The target is the M protein trans-acting positive regulator (MGA) HTH domain-containing protein from Clostridium septicum, or possibly one domain of it.

Target sequence: MFKENLLESSEKIEIEILKTLYINNGNFSKYNFCNELHISFPTLKLYIKNINMMFSNHCNGQASIHIIKETILLKYKTDISLDNFISIYRKFIKI

Starting minibinder: ESERAREIKARIEELKTQFQAAIDAGDVAEAERLANQIQALMRQLKELMEAGEISEEEYEAENARIRQEVLAKLLDQMLISAEARRNQ

Predicted complex (target, then binder):
Amino acid sequence: MFKENLLESSEKIEIEILKTLYINNGNFSKYNFCNELHISFPTLKLYIKNINMMFSNHCNGQASIHIIKETILLKYKTDISLDNFISIYRKFIKI
Amino acid sequence: ESERAREIKARIEELKTQFQAAIDAGDVAEAERLANQIQALMRQLKELMEAGEISEEEYEAENARIRQEVLAKLLDQMLISAEARRNQ
């Protein structure tokens, strides 16, 4: 794993996962995540758990990330507008 | 493709130019405002697709371009701005 190109604070990786999911219409291959982030699937699961804790603690559970077979899926309680996603995203990037 | 679809796409391209200028200036609030206007036009384009005036393939190609060229850039600029504040 390369030093700073991995930007190895766990928070930066979590932000990248969230951005990638939103940009890809809420869906992304777990294989592609692992390959692009250079992490194992157990490590990806840990990052997803952390993101879901942030959703629960700071976003009233209005979004959650699910692992369904080979797919990582970002779900919302309601249809998400850009404004709603931006509100969630701002909470992540302030950490 | 219908005349309405062509007009909507042309308007989106005009807003993308303004969006890029806002990104270049670091004006996150303006970039966000413009991105919301582009998304409103994408909803109109989706209505035309559902009415059969453009193909699903044409709509999905445009939507993919907007996600990469507008949404991704907006989110990146927001992160840059937040990191700059944190490093003060």
């Amino acid at each position: 794993m390369f030093k700073e190109n991995l930007l190895e604070s766990s928070e930066k990786i979590e932000i990248e996962i969230l951005k990638t999911l939103y940009i890809n219409n809420g869906n992304f291959s777990k294989y592609n995540f692992c390959n692009e982030l250079h992490i194992s699937f157990p490590t990806l699961k840990l990052y997803i758990k952390n993101i879901n804790m942030m959703f629960s603690n700071h976003c009233n559970g209005q979004a959650s990330i699910h692992i369904i077979k080979e797919t990582i899926l970002l779900k919302y309680k309601t249809d998400i507008s850009l404004d709603n996603f931006i509100s969630i995203y701002r909470k992540f990037i302030k950490i | 493709e219908s005349e309405r679809a062509r007009e909507i796409k042309a308007r989106i391209e005009e807003l993308k130019t303004q969006f890029q200028a806002a990104i270049d200036a670091g004006d996150v609030a303006e970039a966000e405002r413009l991105a919301n206007q582009i998304q409103a036009l994408m909803r109109q384009l989706k209505e035309l697709m559902e009415a059969g005036e453009i193909s699903e393939e044409e709509y999905e190609a445009e939507n993919a371009r907007i996600r990469q060229e507008v949404l991704a850039k907006l989110l990146d600029q927001m992160l840059i701005s937040a990191e700059a504040r944190r490093n003060q």

All structures and binding changes described here are computed predictions, not measurements.

## Trial 1: Positions 72 and 75

What happens when the starting binder has alanine 72 changed to isoleucine and leucine 75 to tyrosine?

Result: Predicted affinity falls sharply. Both original residues, on the binder's third helix, touch target Ile23, and Leu75 also meets target Lys19, Phe85 and Tyr89. The variant cannot be placed reliably, and neither substitution can be blamed alone.

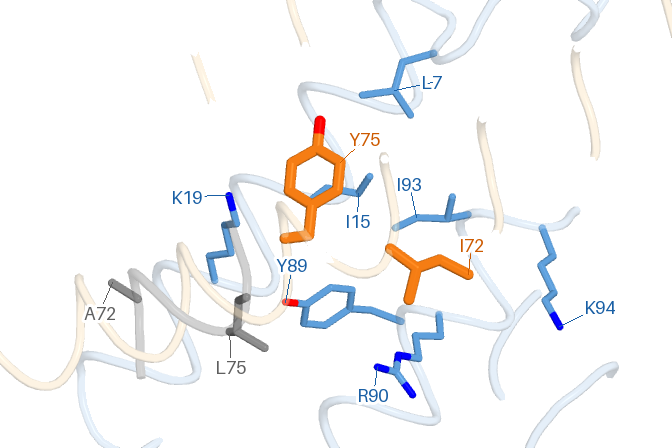
Leucine 75 to tyrosine and alanine 72 to isoleucine, with old side chains gray, new ones orange and target residues, including Lys19 and Tyr89, blue. In every panel, a dashed line is a polar contact in that particular model; the text follows the consensus of the predictions, so the two can differ.

## Trial 2: Position 36

How does asparagine 36 to tryptophan, on the binder's second helix, fare?

Result: It is predicted to be harmful. Both side chains hydrogen-bond to target Asp83, but binder Leu74 loses contact with target Leu82. The bulky ring may disturb nearby packing.

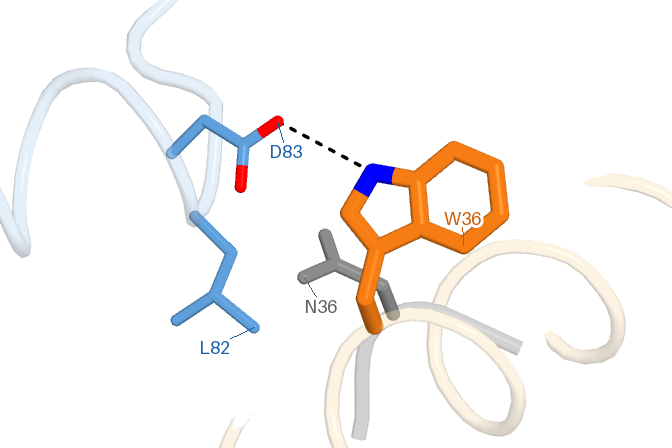
Asparagine 36 to tryptophan, with target Leu82 and Asp83.

## Trial 3: Positions 79 and 83

What do leucine 79 to methionine and glutamate 83 to aspartate do on the binder's third helix?

Result: The variant is expected to be a much weaker binder. Leu79 sits against target Ile15 and Ile93, while binder Glu83 grazes target Lys12. With no trustworthy model of the new complex, the cause stays open.

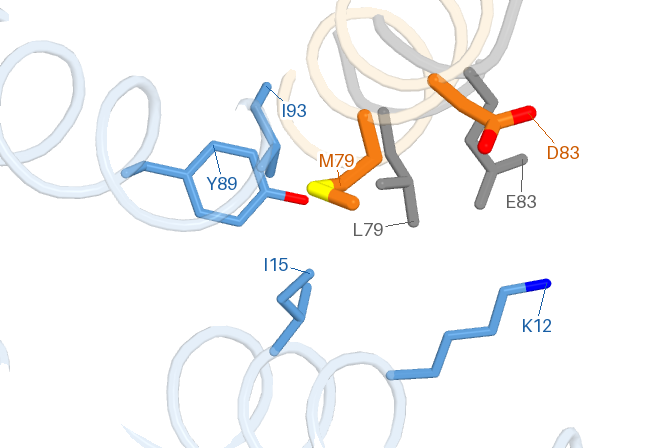
Leucine 79 to methionine and glutamate 83 to aspartate, overlaid on the earlier pose with target Lys12, Ile15 and Ile93.

## Trial 4: Position 76

What follows from changing aspartate 76 to phenylalanine on the same binder helix?

Result: The predicted effect is strongly negative. Asp76 forms a salt bridge with target Lys19, which an uncharged ring cannot do. That loss is a likely cause, though the variant's placement is uncertain.

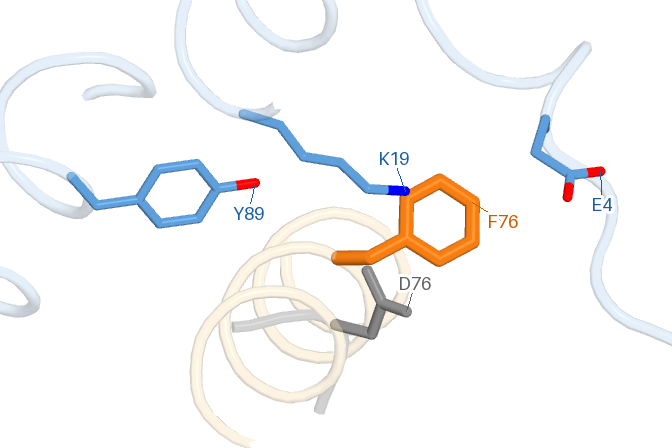
Aspartate 76 to phenylalanine, with target Glu4, Lys19 and Tyr89.

## Trial 5: Positions 35 and 76

How does the binder respond to alanine 35 to leucine plus aspartate 76 to tyrosine?

Result: Predicted affinity falls steeply. Ala35, on the second helix, only brushes target Leu82, and the new contacts are uncertain. Removing the charge partner of target Lys19 is again a suspect, but the larger leucine could contribute.

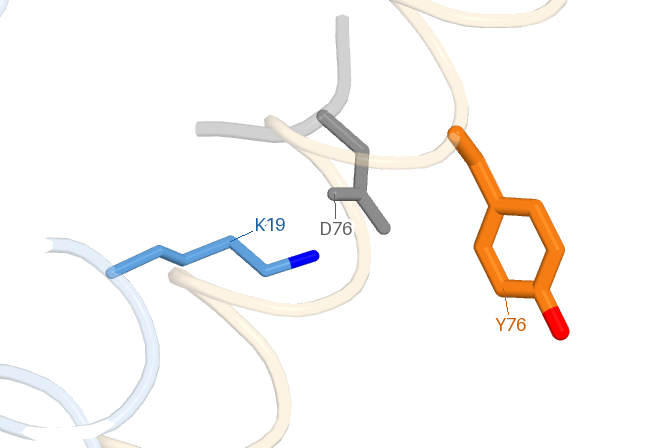
Aspartate 76 to tyrosine, overlaid on the earlier pose with target Lys19.

## Trial 6: Position 71

What is the effect of leucine 71 to alanine on the binder's third helix?

Result: Predicted affinity rises, and this becomes the working design. Leucine rests on target Leu82, whereas alanine just skims it and target Tyr22. Binder Arg67 gains contact with target Asn25, and binder Leu74 leaves target Leu82. The helix may settle differently, though the contacts do not clearly explain the gain.

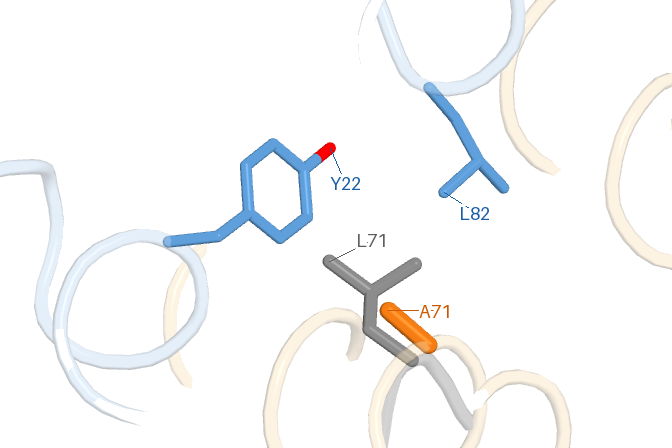
Leucine 71 to alanine, with target Tyr22 and Leu82.

## Trial 7: Position 75

Does changing the binder's leucine 75 to isoleucine matter?

Result: It is predicted to be very harmful. Both isomers touch target Lys19, Phe85 and Tyr89 and make a backbone hydrogen bond to Tyr89, although binder Glu32 now loses contact with target Ile86. These contacts explain little; branching next to the backbone may suit the helix poorly.

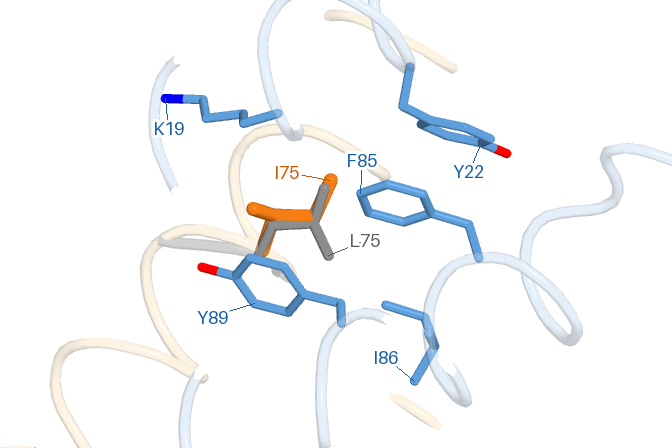
Leucine 75 to isoleucine, with target Lys19, Phe85 and Tyr89.

## Trial 8: Positions 36 and 74

What if the binder takes both asparagine 36 to glutamine and leucine 74 to glutamine?

Result: A far weaker binder is expected, and it sits differently on the target. Position 36 gives up its hydrogen bond to target Asp83 and finds no lasting partner. Position 74 moves from a light touch on target Ile86 to lie against target Leu6 and Leu7. Either substitution could drive the shift.

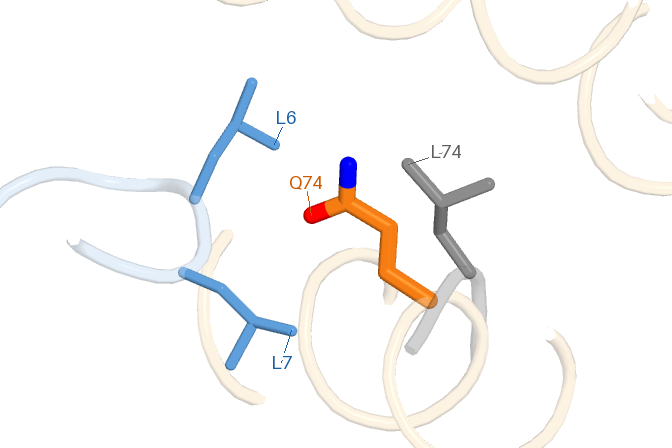
Leucine 74 to glutamine, with target Leu6 and Leu7 and the old binder overlaid on the new pose.

## Trial 9: Position 72

How does the binder fare with alanine 72 to serine?

Result: The substitution is predicted to be harmless but about neutral, so the working design keeps alanine. Both residues contact target Ile23, suggesting that a small side chain fits with or without a hydroxyl.

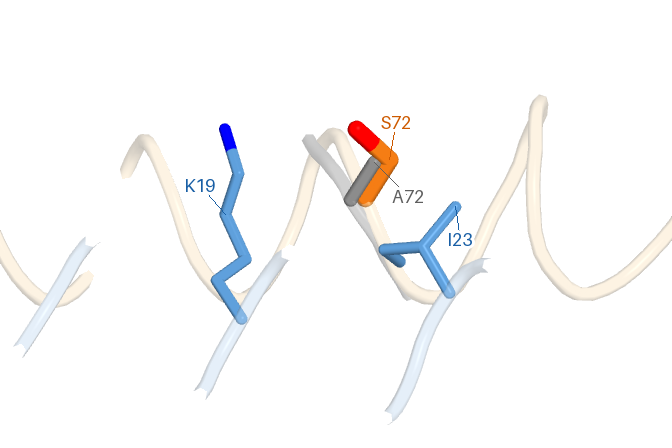
Alanine 72 to serine, with target Lys19 and Ile23.

## Trial 10: Positions 67 and 78

What comes of arginine 67 to tyrosine and methionine 78 to tyrosine on the binder's third helix?

Result: Predicted affinity falls a long way. Arg67 lies against target Ile23 and Asn25, and binder Met78 against target Ile86, Tyr89, Arg90 and Ile93. Rigid rings may fit badly where flexible chains did, but no dependable structure shows which matters.

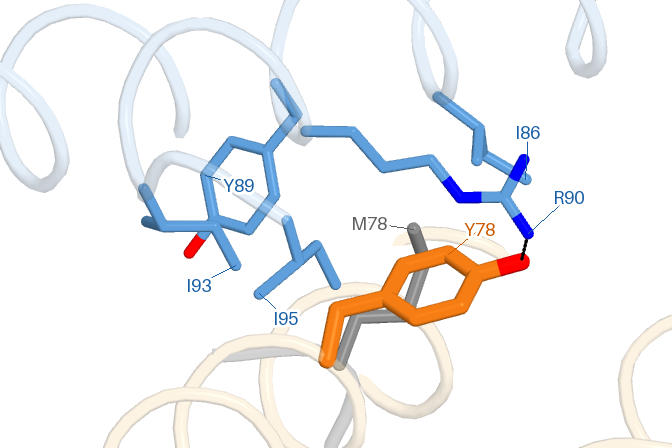
Methionine 78 to tyrosine, with target Ile86, Tyr89, Arg90 and Ile93.

## Trial 11: Position 75

What does leucine 75 to valine do to the binder?

Result: The predicted effect is strongly negative, and no clear binding arrangement emerges. Valine branches early, like isoleucine, and may also fall short of leucine's partners, target Lys19, Phe85 and Tyr89.

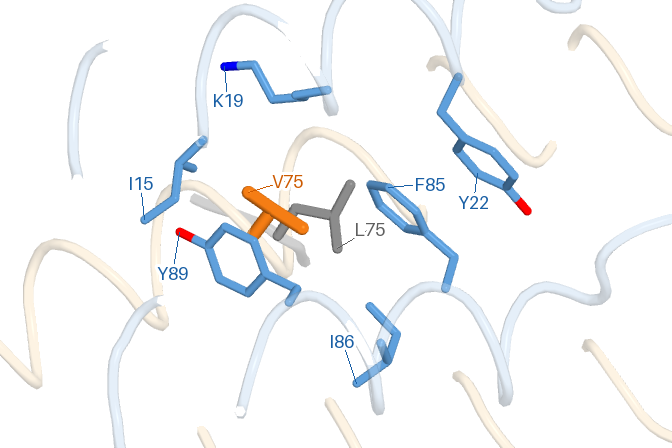
Leucine 75 to valine, with target Lys19, Phe85 and Tyr89.

## Trial 12: Position 74

How about changing the binder's leucine 74 to glutamate?

Result: This is expected to be a much weaker binder. Leu74 only grazes target Ile86, and the variant's contacts are uncertain. A charge may be costly beside this nonpolar surface, or may unsettle the binder's own fold.

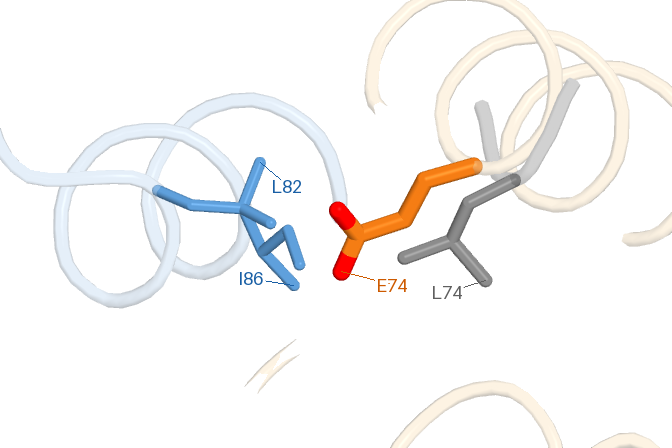
Leucine 74 to glutamate, overlaid on the earlier pose with target Leu82 and Ile86.

## Trial 13: Position 75

What happens with leucine 75 to lysine in the binder?

Result: Predicted affinity falls sharply, and the complex cannot be modelled reliably. Lysine would put a positive charge where leucine nestles against target Phe85, Tyr89 and Lys19, plausibly bringing both a burial penalty and repulsion.

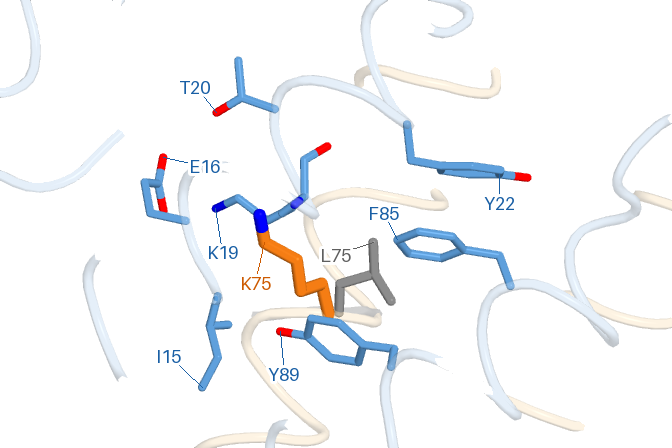
Leucine 75 to lysine, overlaid on the earlier pose with target Lys19, Phe85 and Tyr89.

## Trial 14: Positions 39 and 75

How does glutamine 39 to glutamate, on the binder's second helix, fare alongside leucine 75 to phenylalanine?

Result: The pair is predicted to be helpful, and both enter the working design. Phe75 keeps leucine's contacts and adds target Tyr22 and Leu82, as suits a broad nonpolar ring. Binder Glu39 still touches target Leu82, now also hydrogen-bonding to its backbone and reaching target Ser81. Either substitution could supply the gain.

Elsewhere, binder Arg67 gains a hydrogen bond to the backbone of target Tyr22, and binder Leu74 settles onto target Ile86. Binder Met78, Leu79 and Ala82 lose contact with target Arg90, Ile15 and Ile93, respectively.

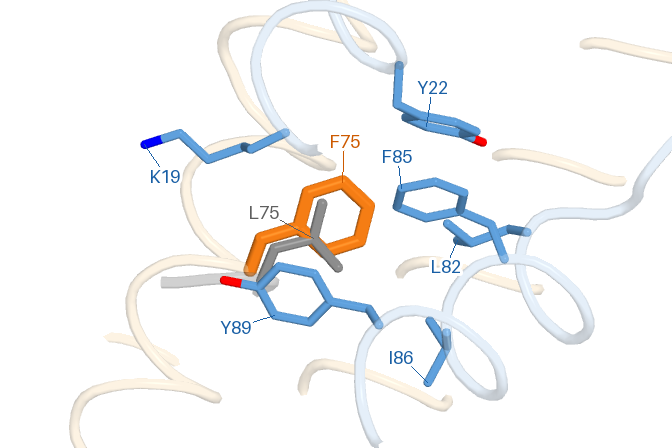
Leucine 75 to phenylalanine, with target Tyr22, Leu82, Phe85 and Tyr89.

## Trial 15: Positions 68 and 75

What do glutamine 68 to alanine and phenylalanine 75 to alanine do on the binder's third helix?

Result: Together they are predicted to be very harmful. Position 68 nearly lets go of target Ile23, and position 75 retains only target Tyr89. Binder Glu32 draws away from target Asp83 and Ile86, and binder Asn36 loses its hydrogen bond to that aspartate. The gap left by the ring probably matters, but its effect is not isolated.

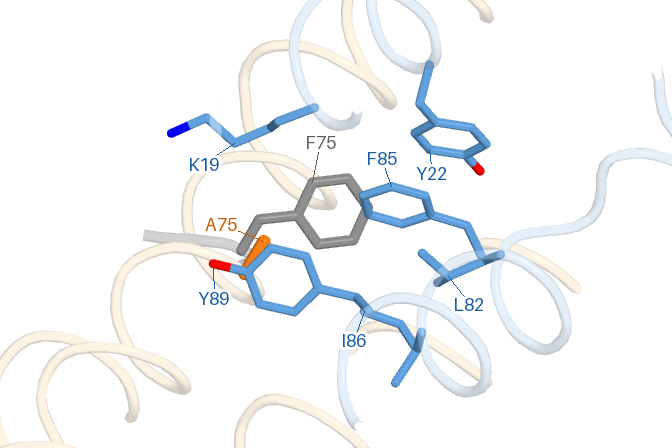
Phenylalanine 75 to alanine, with target Tyr22, Phe85 and Tyr89.

## Trial 16: Positions 39 and 71

How does the binder respond to glutamate 39 to aspartate with alanine 71 to phenylalanine?

Result: It is expected to be a stronger binder, and both substitutions are kept. The shorter Asp39 loses target Ser81 but still touches target Leu82 and hydrogen-bonds to its backbone. Position 71 trades a faint contact with target Tyr22 for packing against target Leu82. Binder Phe75 gains target Ile23, while binder Asn36 loses its hydrogen bond to the side chain of target Asp83. Added nonpolar packing may help, though neither substitution is tested alone.

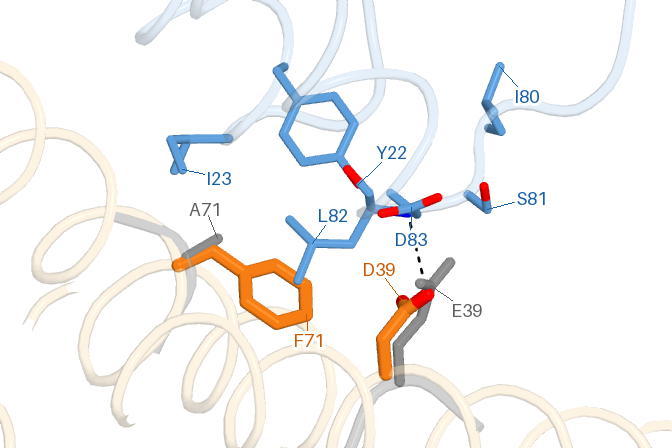
Glutamate 39 to aspartate and alanine 71 to phenylalanine, with target Tyr22, Ser81 and Leu82.

## What the predictions favor

The best design overall comes from trial 16 and is expected to be a far stronger binder than the start. Its net substitutions are glutamine 39 to aspartate, leucine 71 to phenylalanine and leucine 75 to phenylalanine.

Final minibinder: ESERAREIKARIEELKTQFQAAIDAGDVAEAERLANQIDALMRQLKELMEAGEISEEEYEAENARIRQEVFAKLFDQMLISAEARRNQ

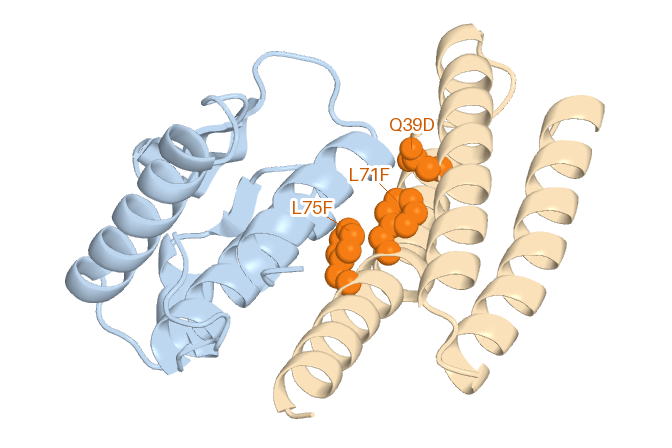
The final complex, with the target pale blue, the binder pale orange and side chains that differ from the start as orange spheres.

The predictions favor a nonpolar face on the binder's third helix, centred on Phe75 against target Lys19, Tyr22, Ile23, Leu82, Phe85 and Tyr89. Binder Leu74, Met78 and Leu79 extend that face over target Ile86, Ile93 and Ile15. Small residues suit binder position 72. Position 71 follows no simple size rule, since alanine and phenylalanine each appear in an improved design.

Around this core, the favored design has an acid at 76 for target Lys19, an acid at 39 for the backbone of target Leu82, and a compact amide at 36 for the backbone of target Asp83. Binder Arg67 hydrogen-bonds to target Tyr22 and Asn25, and binder Glu32 and Glu83 pair with target Arg90 and Lys12, though their separate contributions are untested.

The predictions argue against isoleucine, valine or lysine at binder position 75, glutamate at 74, tryptophan at 36 and an aromatic ring in place of Asp76. Alanine and tyrosine at 75 also look unfavorable, but each is seen only alongside another substitution.